# Mutating a minibinder against photoactive yellow protein

The target is photoactive yellow protein from Hyphomicrobiales.

Target sequence: MAFASIDFNAPDLAKRIEQLSQYDLDRLPFGVILLDREGTITFYSETEARQSGYAGSAIGQNFFALSRASGGDDLRARVLKAREAGFVDLEFGWPNDYANPKRELRLRVQSSRQGGVWLFLERDL

Starting binder: FLERAGRLAQEDGSPKGRFVARNPYRVAYYAGDPKALRVFKDQNIDVLREVIRVIRRLIREIERSPSGGTPQNRELIRLARRFARELRRLLRQ

Folding the sequences together gives this model.
């Protein structure tokens, strides 16, 4: 209901979703992951599990290590640099491979109140 | 202004149009805090450059359309051009 009106593009998305219960977070139409300061997954939404196809237990694993083949080391470096500069508010447009340029994954990364970062993942098409 | 620009880019329907529609609100969010705006800009330089390119393309498409001369579209073009200039100024800092 209220969470259904949360826009992926809200500039303060992390602040808005931090008002939601885990139940509401799991029902957002986009993926949500919470990382602690070390990059360990402490929350992994039901929408993200469904959309990513990750069948294992994500909580407790290091996101940057799991995503190394997808650029996890570069993402980690950018998060650390942004955190040192004051806050994290990153966005990446994920280009599809050349076979389907209409498919796009948008990744947003924003500072968490708890000191880590939120990852938000929107998959269109 | 930003809402109208976003609406126009949304109507384009392309990934780049949706991208442009969303980024002006993030810049506007920081506009009252120059330090925060610089921190945001420094971590998103490539994204902001792409926003400028997409804005320019969308302006050209509106100018070529049969409805490009309407007062509403002329105002939208004016605002979009101003936004693109502000982004270029921001990126030079």
């Amino acid at each position: 209901m209220a969470f259904a009106s949360i826009d992926f593009n809200a500039p303060d998305l992390a602040k808005r979703i931090e008002q939601l219960s885990q139940y509401d977070l799991d029902r957002l139409p986009f993926g949500v992951i919470l990382l602690d300061r070390e990059g360990t997954i402490t929350f992994y939404s039901e929408t993200e599990a469904r959309q990513s196809g990750y069948a294992g237990s994500a909580i407790g694993q290091n996101f940057f290590a799991l995503s190394r083949a997808s650029g996890g080391d570069d993402l980690r470096a950018r998060v650390l640099k942004a955190r040192e500069a004051g806050f994290v508010d990153l966005e990446f447009g994920w280009p599809n491979d050349y076979a389907n340029p209409k498919r796009e994954l948008r990744l947003r990364v924003q500072s968490s109140r708890q000191g880590g970062v939120w990852l938000f993942l929107e998959r269109d098409l | 202004f930003l809402e109208r620009a976003g609406r126009l880019a949304q109507e384009d329907g392309s990934p780049k149009g949706r991208f442009v529609a969303r980024n002006p609100y993030r810049v506007a969010y920081y506009a009252g805090d120059p330090k925060a705006l610089r921190v945001f800009k420094d971590q998103n330089i490539d994204v902001l450059r792409e926003v400028i390119r997409v804005i320019r393309r969308l302006i050209r498409e509106i100018e070529r359309s049969p409805s490009g001369g309407t007062p509403q579209n002329r105002e939208l073009i004016r605002l979009a051009r101003r936004f693109a200039r502000e982004l270029r100024r921001l990126l030079r800092q």

All structures and binding changes here are computed predictions, not measurements.

## Helices 2 and 3 and the nearby loop

The first design makes P15A/N23Y/F40H in the starting binder, our initial template. Binder P15 and N23, in helix 2, graze target E104 and E91 respectively, while F40, in helix 3, packs against target F87 and D89. Following these mutations, the binder is predicted to bind far less tightly. No reliable pose emerges. A polar histidine may suit target F87 poorly, but the three effects cannot be separated.

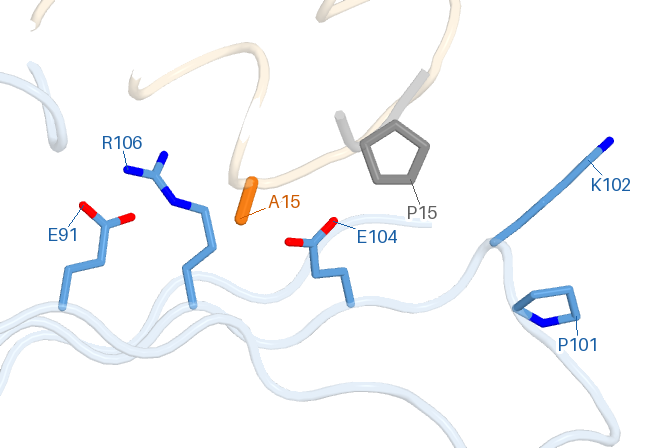
P15A laid onto the template's pose near target E104, with the old side chain gray, the new one orange and target residues blue. The close-ups each come from a single predicted structure, whose polar contacts are dashed; the text goes by what most predictions agree on, which may be fewer bonds.

Next comes K16D/Y25F/V39I. Binder K16 has no steady contact, Y25 brushes target P11, and V39 rests on target A85 and F87. This variant is predicted to bind better and becomes the template. D16 still has no steady partner, F25 packs on P11, and I39 keeps valine's partners. Elsewhere, binder Q10 gains a hydrogen bond to target D7. Better hydrophobic packing is plausible, though no single mutation can claim the credit.

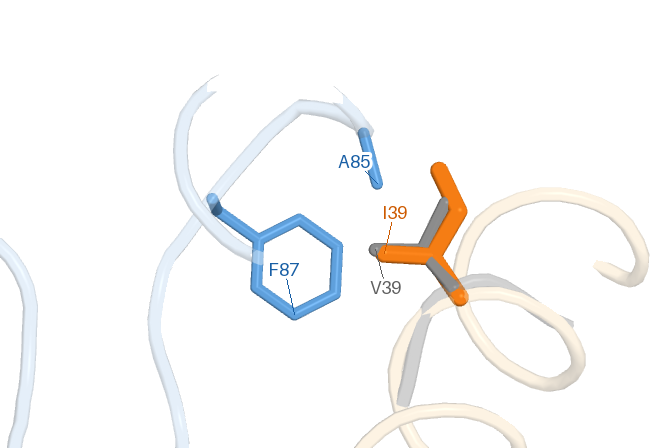
V39I beside target A85 and F87.

D12L changes a binder loop residue with no lasting target contact. Predicted binding is reduced, so the template stays. Leucine finds no partner either, and binder Q10 and R22 lose hydrogen bonds to target D7 and N9. The aspartate may help shape the loop.

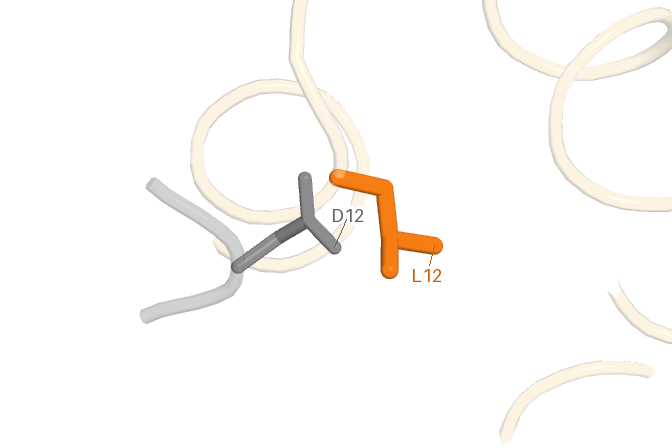
D12L, with the old binder laid onto the new pose and no target residue close enough to draw.

In R18Y/F19M/Q43S, binder R18 skims target N9 and F19 lies against target R106. Binder Q43 packs on target A82, V88, D89 and L90 and hydrogen-bonds to the backbone of F87 and D89. The resulting binder is expected to bind far less tightly, and it cannot be placed with confidence. Serine is probably too short to do glutamine's job, although the other mutations may contribute.

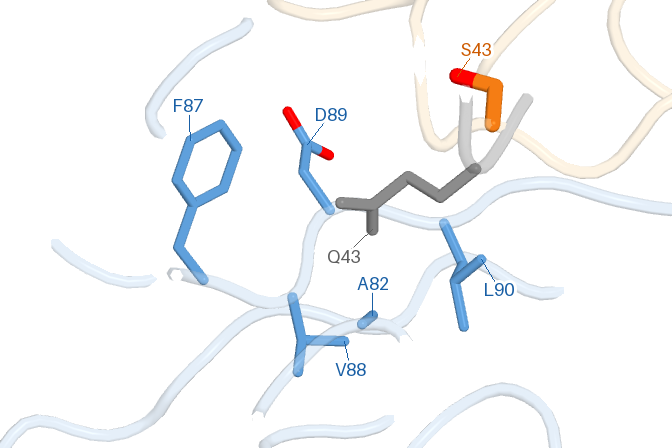
Q43S laid onto the template's pose, amid target A82 and F87 to L90.

R22Y/F25I/Y30V alters helix 2. Binder R22 hydrogen-bonds to target N9 and forms salt bridges with E91 and E122. Binder F25 covers target P11, while Y30 packs on target F87 and hydrogen-bonds to D89. The prediction for this variant is much worse binding, with no dependable pose. Losing arginine's charge and tyrosine's reach could each matter.

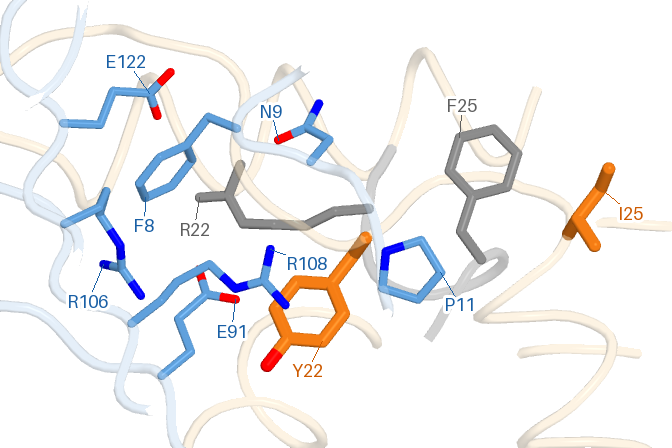
R22Y and F25I laid onto the template's pose, near target N9, P11, E91 and E122.

## Outer positions and the face over target F87

R82E reverses a charge in binder helix 4, at a position with no steady target contact. Predicted binding is essentially unaltered, and the template is kept. Glutamate also makes no contact, which probably explains the tolerance.

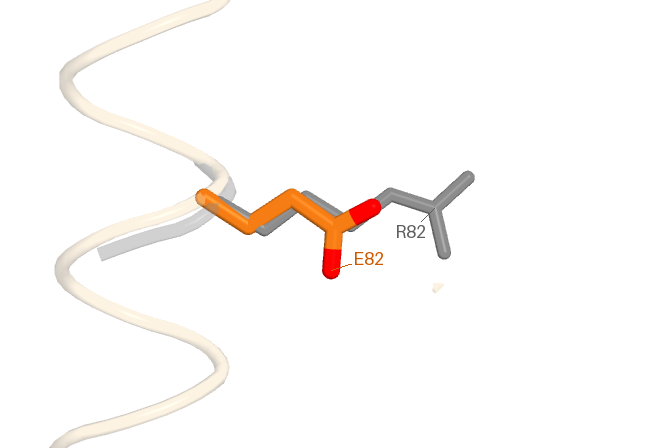
R82E, with no target residue close enough to draw.

Now consider F25V/Y29L/V47E. Binder F25 and Y29 pack on target P11, with Y29 also touching target D12 and hydrogen-bonding to K15. Binder V47 rests on target E91. This binder is predicted to bind about as tightly as the template, which stays in place. V25 and L29 still reach P11, and E47 forms a salt bridge with target R78 and packs on F92. These gains may offset the loss of Y29's other contacts and of binder N44's hydrogen bond to the target E91 backbone.

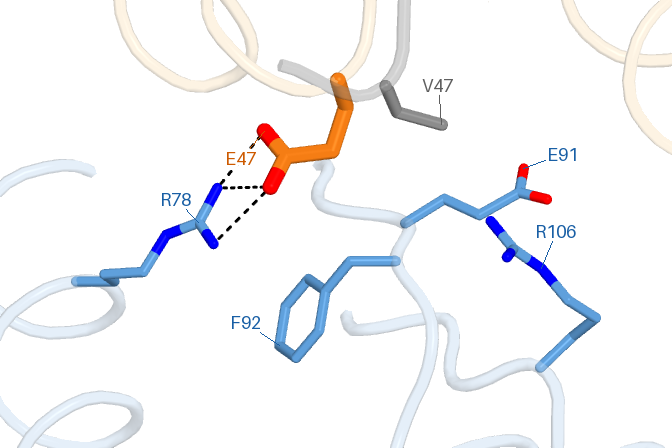
V47E among target R78, E91, F92 and R106.

Q10R/Y30V/F40I replaces binder Q10, which hydrogen-bonds to target D7, along with Y30 and F40, which both contact target F87 and D89. This variant is modelled to bind much worse and has no trustworthy pose. Smaller, branched side chains probably cover F87 poorly. Both designs containing Y30V fare badly, but neither isolates it.

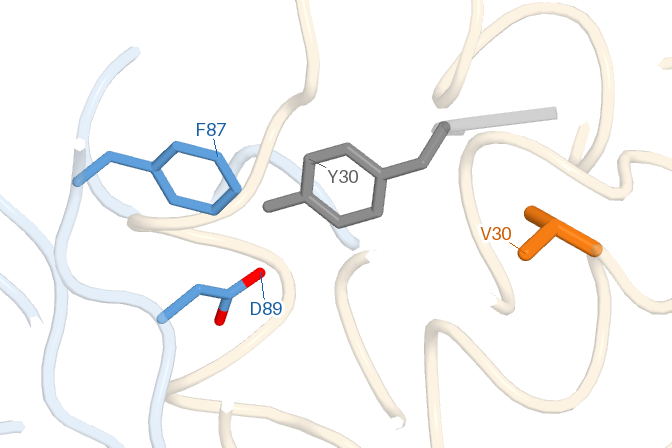
Y30V laid onto the template's pose, beside target F87 and D89.

A21N enlarges a helix 2 residue that just reaches target N9. Computed binding is reduced, and the mutation is dropped. Binder N21 only grazes target E91 and R106, while binder F19 moves from R106 to target F92 and G93. Asparagine favors helices less than alanine does and may unsettle this stretch.

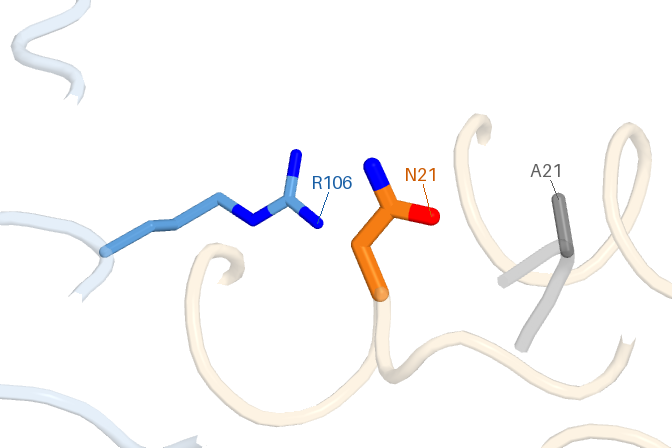
A21N near target R106, with the old binder laid onto the new pose.

## Along target F87 to E91

Q43V alone replaces the binder glutamine that lies against target A82 and V88 to L90 and bonds to the backbone there. The binder is now predicted to bind far less tightly, with no convincing pose. Valine lacks both the length and the amide, as does the serine tried earlier, suggesting that this site needs a long side chain with a hydrogen-bonding tip.

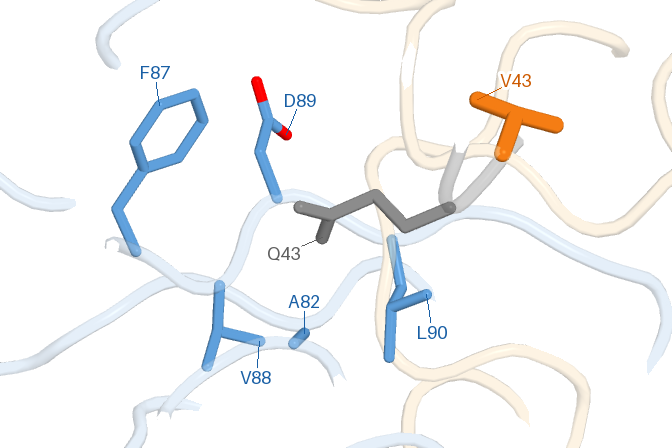
Q43V laid onto the template's pose, amid target A82 and F87 to L90.

F40N removes the binder ring that sits on target F87 and D89. The forecast for this variant is much worse binding, and its placement is uncertain. A small polar amide probably cannot replace a broad nonpolar surface. The earlier designs with histidine or isoleucine here fit that reading.

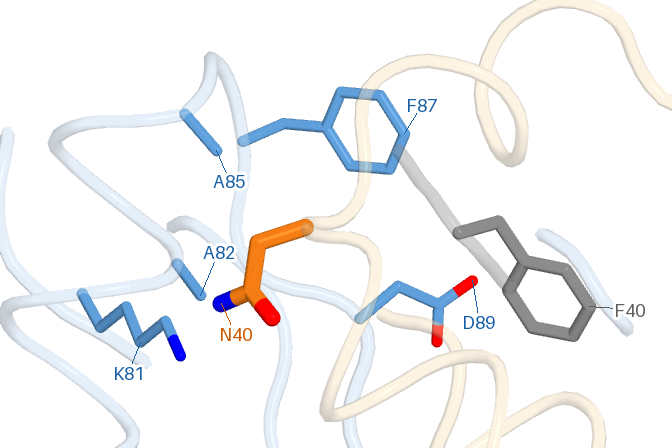
F40N laid onto the template's pose, near target A85, F87 and D89.

N23Q lengthens a helix 2 residue that makes only glancing contact with target E91. Predicted binding is greatly enhanced, and this design becomes the template. Binder Q23 hydrogen-bonds to E91, while binder F19 gains packing on E91 and Y30 on target D89. The extra methylene likely brings the amide within bonding range, and glutamine also suits a helix better.

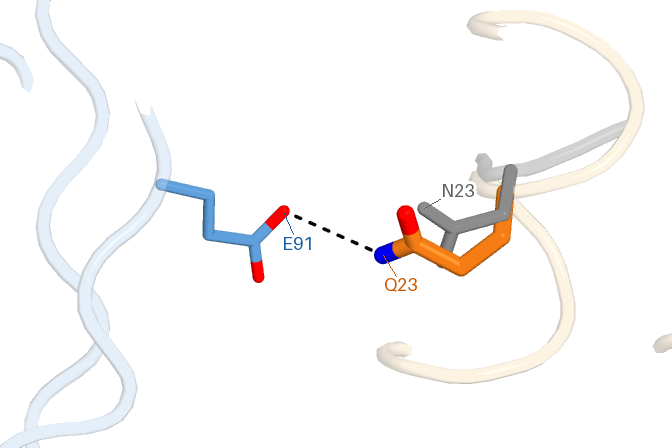
N23Q beside target E91.

F40Y adds a hydroxyl to the binder ring against target F87 and D89. This binder is expected to bind less tightly than the new template and is set aside. Tyrosine keeps both partners, but the pose shifts, and binder R18 loses its salt bridge with target E122. The site may be too snug for the hydroxyl.

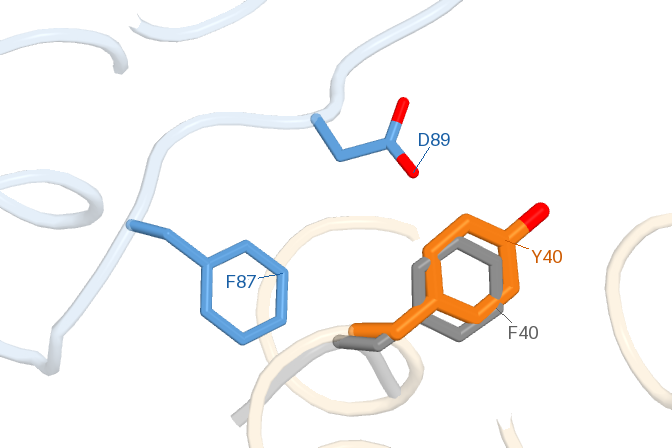
F40Y against target F87 and D89.

N44K replaces a helix 3 residue that hydrogen-bonds to the backbone of target D89 and E91. This variant is predicted to bind much worse, and no reliable pose is found. Despite the acidic neighbors, lysine probably cannot stand in for a compact amide that both donates and accepts hydrogen bonds.

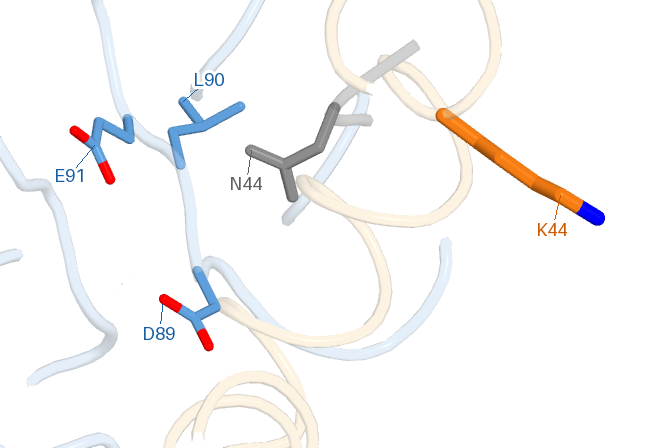
N44K laid onto the template's pose, beside target D89, L90 and E91.

## Helix 2 between target P11 and E91

R26N changes the binder arginine that forms salt bridges with target D89 and E91 and hydrogen-bonds to the D89 backbone. Modelled binding is sharply reduced. Binder N26 manages a hydrogen bond to E91 but loses the salt bridges and the hold on D89. Arginine's charge and reach apparently outweigh any repulsion from nearby target R108.

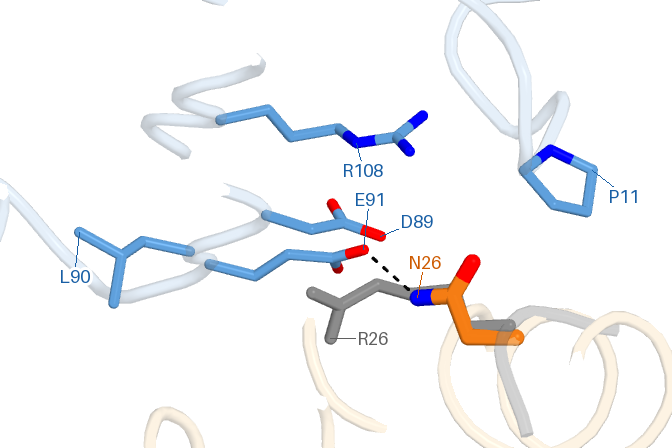
R26N near target D89, E91 and R108.

P24S swaps a helix 2 proline that has no steady target contact. The binder is predicted to bind about as tightly as the template, which is retained. Serine has no partner either, and the contacts gained and lost nearby seem to balance.

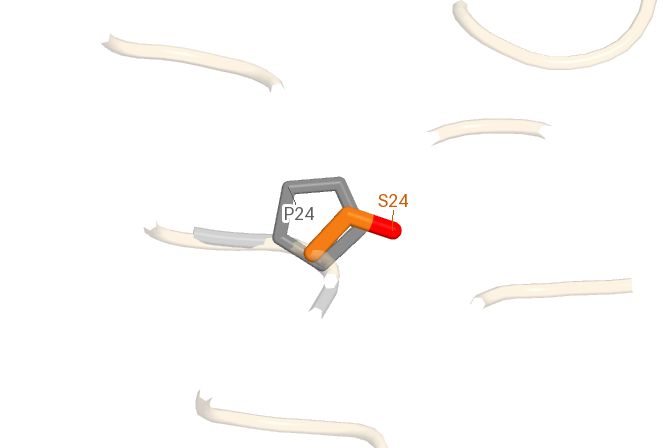
P24S, with no target residue close enough to draw.

D16H/R26Y/D46M combines binder D16, which lacks a steady contact, with R26, paired with target D89 and E91, and D46, which forms a salt bridge with target R78. This variant is predicted to bind far worse and is not kept. The pose shifts, H16 and M46 have no steady partners, and Y26 instead packs on target P11 and R108 and bonds to the N9 backbone. The lost salt bridges are a likely cause, consistent with R26N, though the mutations are not separated here.

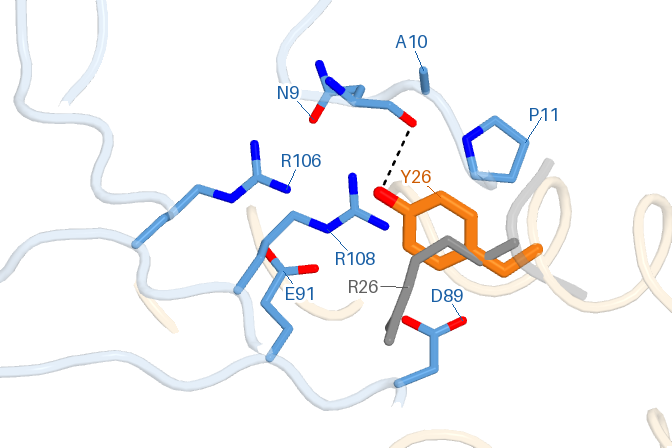
R26Y among target N9, P11, D89, E91 and R108.

## The interface as a whole

The best design carries K16D/N23Q/Y25F/V39I. It has a confidently modelled interface and is predicted to bind far better than the starting binder.

Final binder: FLERAGRLAQEDGSPDGRFVARQPFRVAYYAGDPKALRIFKDQNIDVLREVIRVIRRLIREIERSPSGGTPQNRELIRLARRFARELRRLLRQ

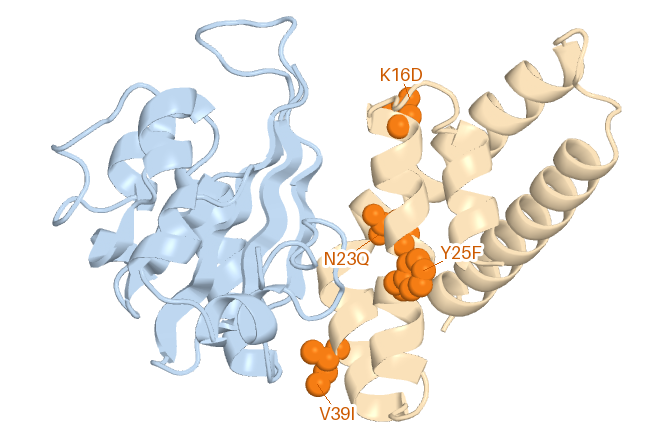
The whole final complex, with the target pale blue, the binder pale orange and side chains that differ from the start as orange spheres.

The predictions favor a binder that grips target F87 to E91 with helices 2 and 3. Binder Q43 and N44 supply amides that bond to the target backbone. R26 supplies a long, positive side chain for target D89 and E91, and glutamine at binder position 23 reaches E91 where asparagine falls short. Phenylalanine is the preferred residue among those tried at binder position 40, against target F87.

Binder Y30 and I39 add packing around F87, F25 covers target P11, and R22 links target N9 and E91, although their individual contributions are untested. Binder positions 24 and 82 tolerate the changes tried.

The predictions argue against replacing the amides at 43 and 44, removing the charge at 26, or adding polarity at 40. They also urge caution at binder D12 and A21, where mutations lower predicted binding despite little or no direct contact.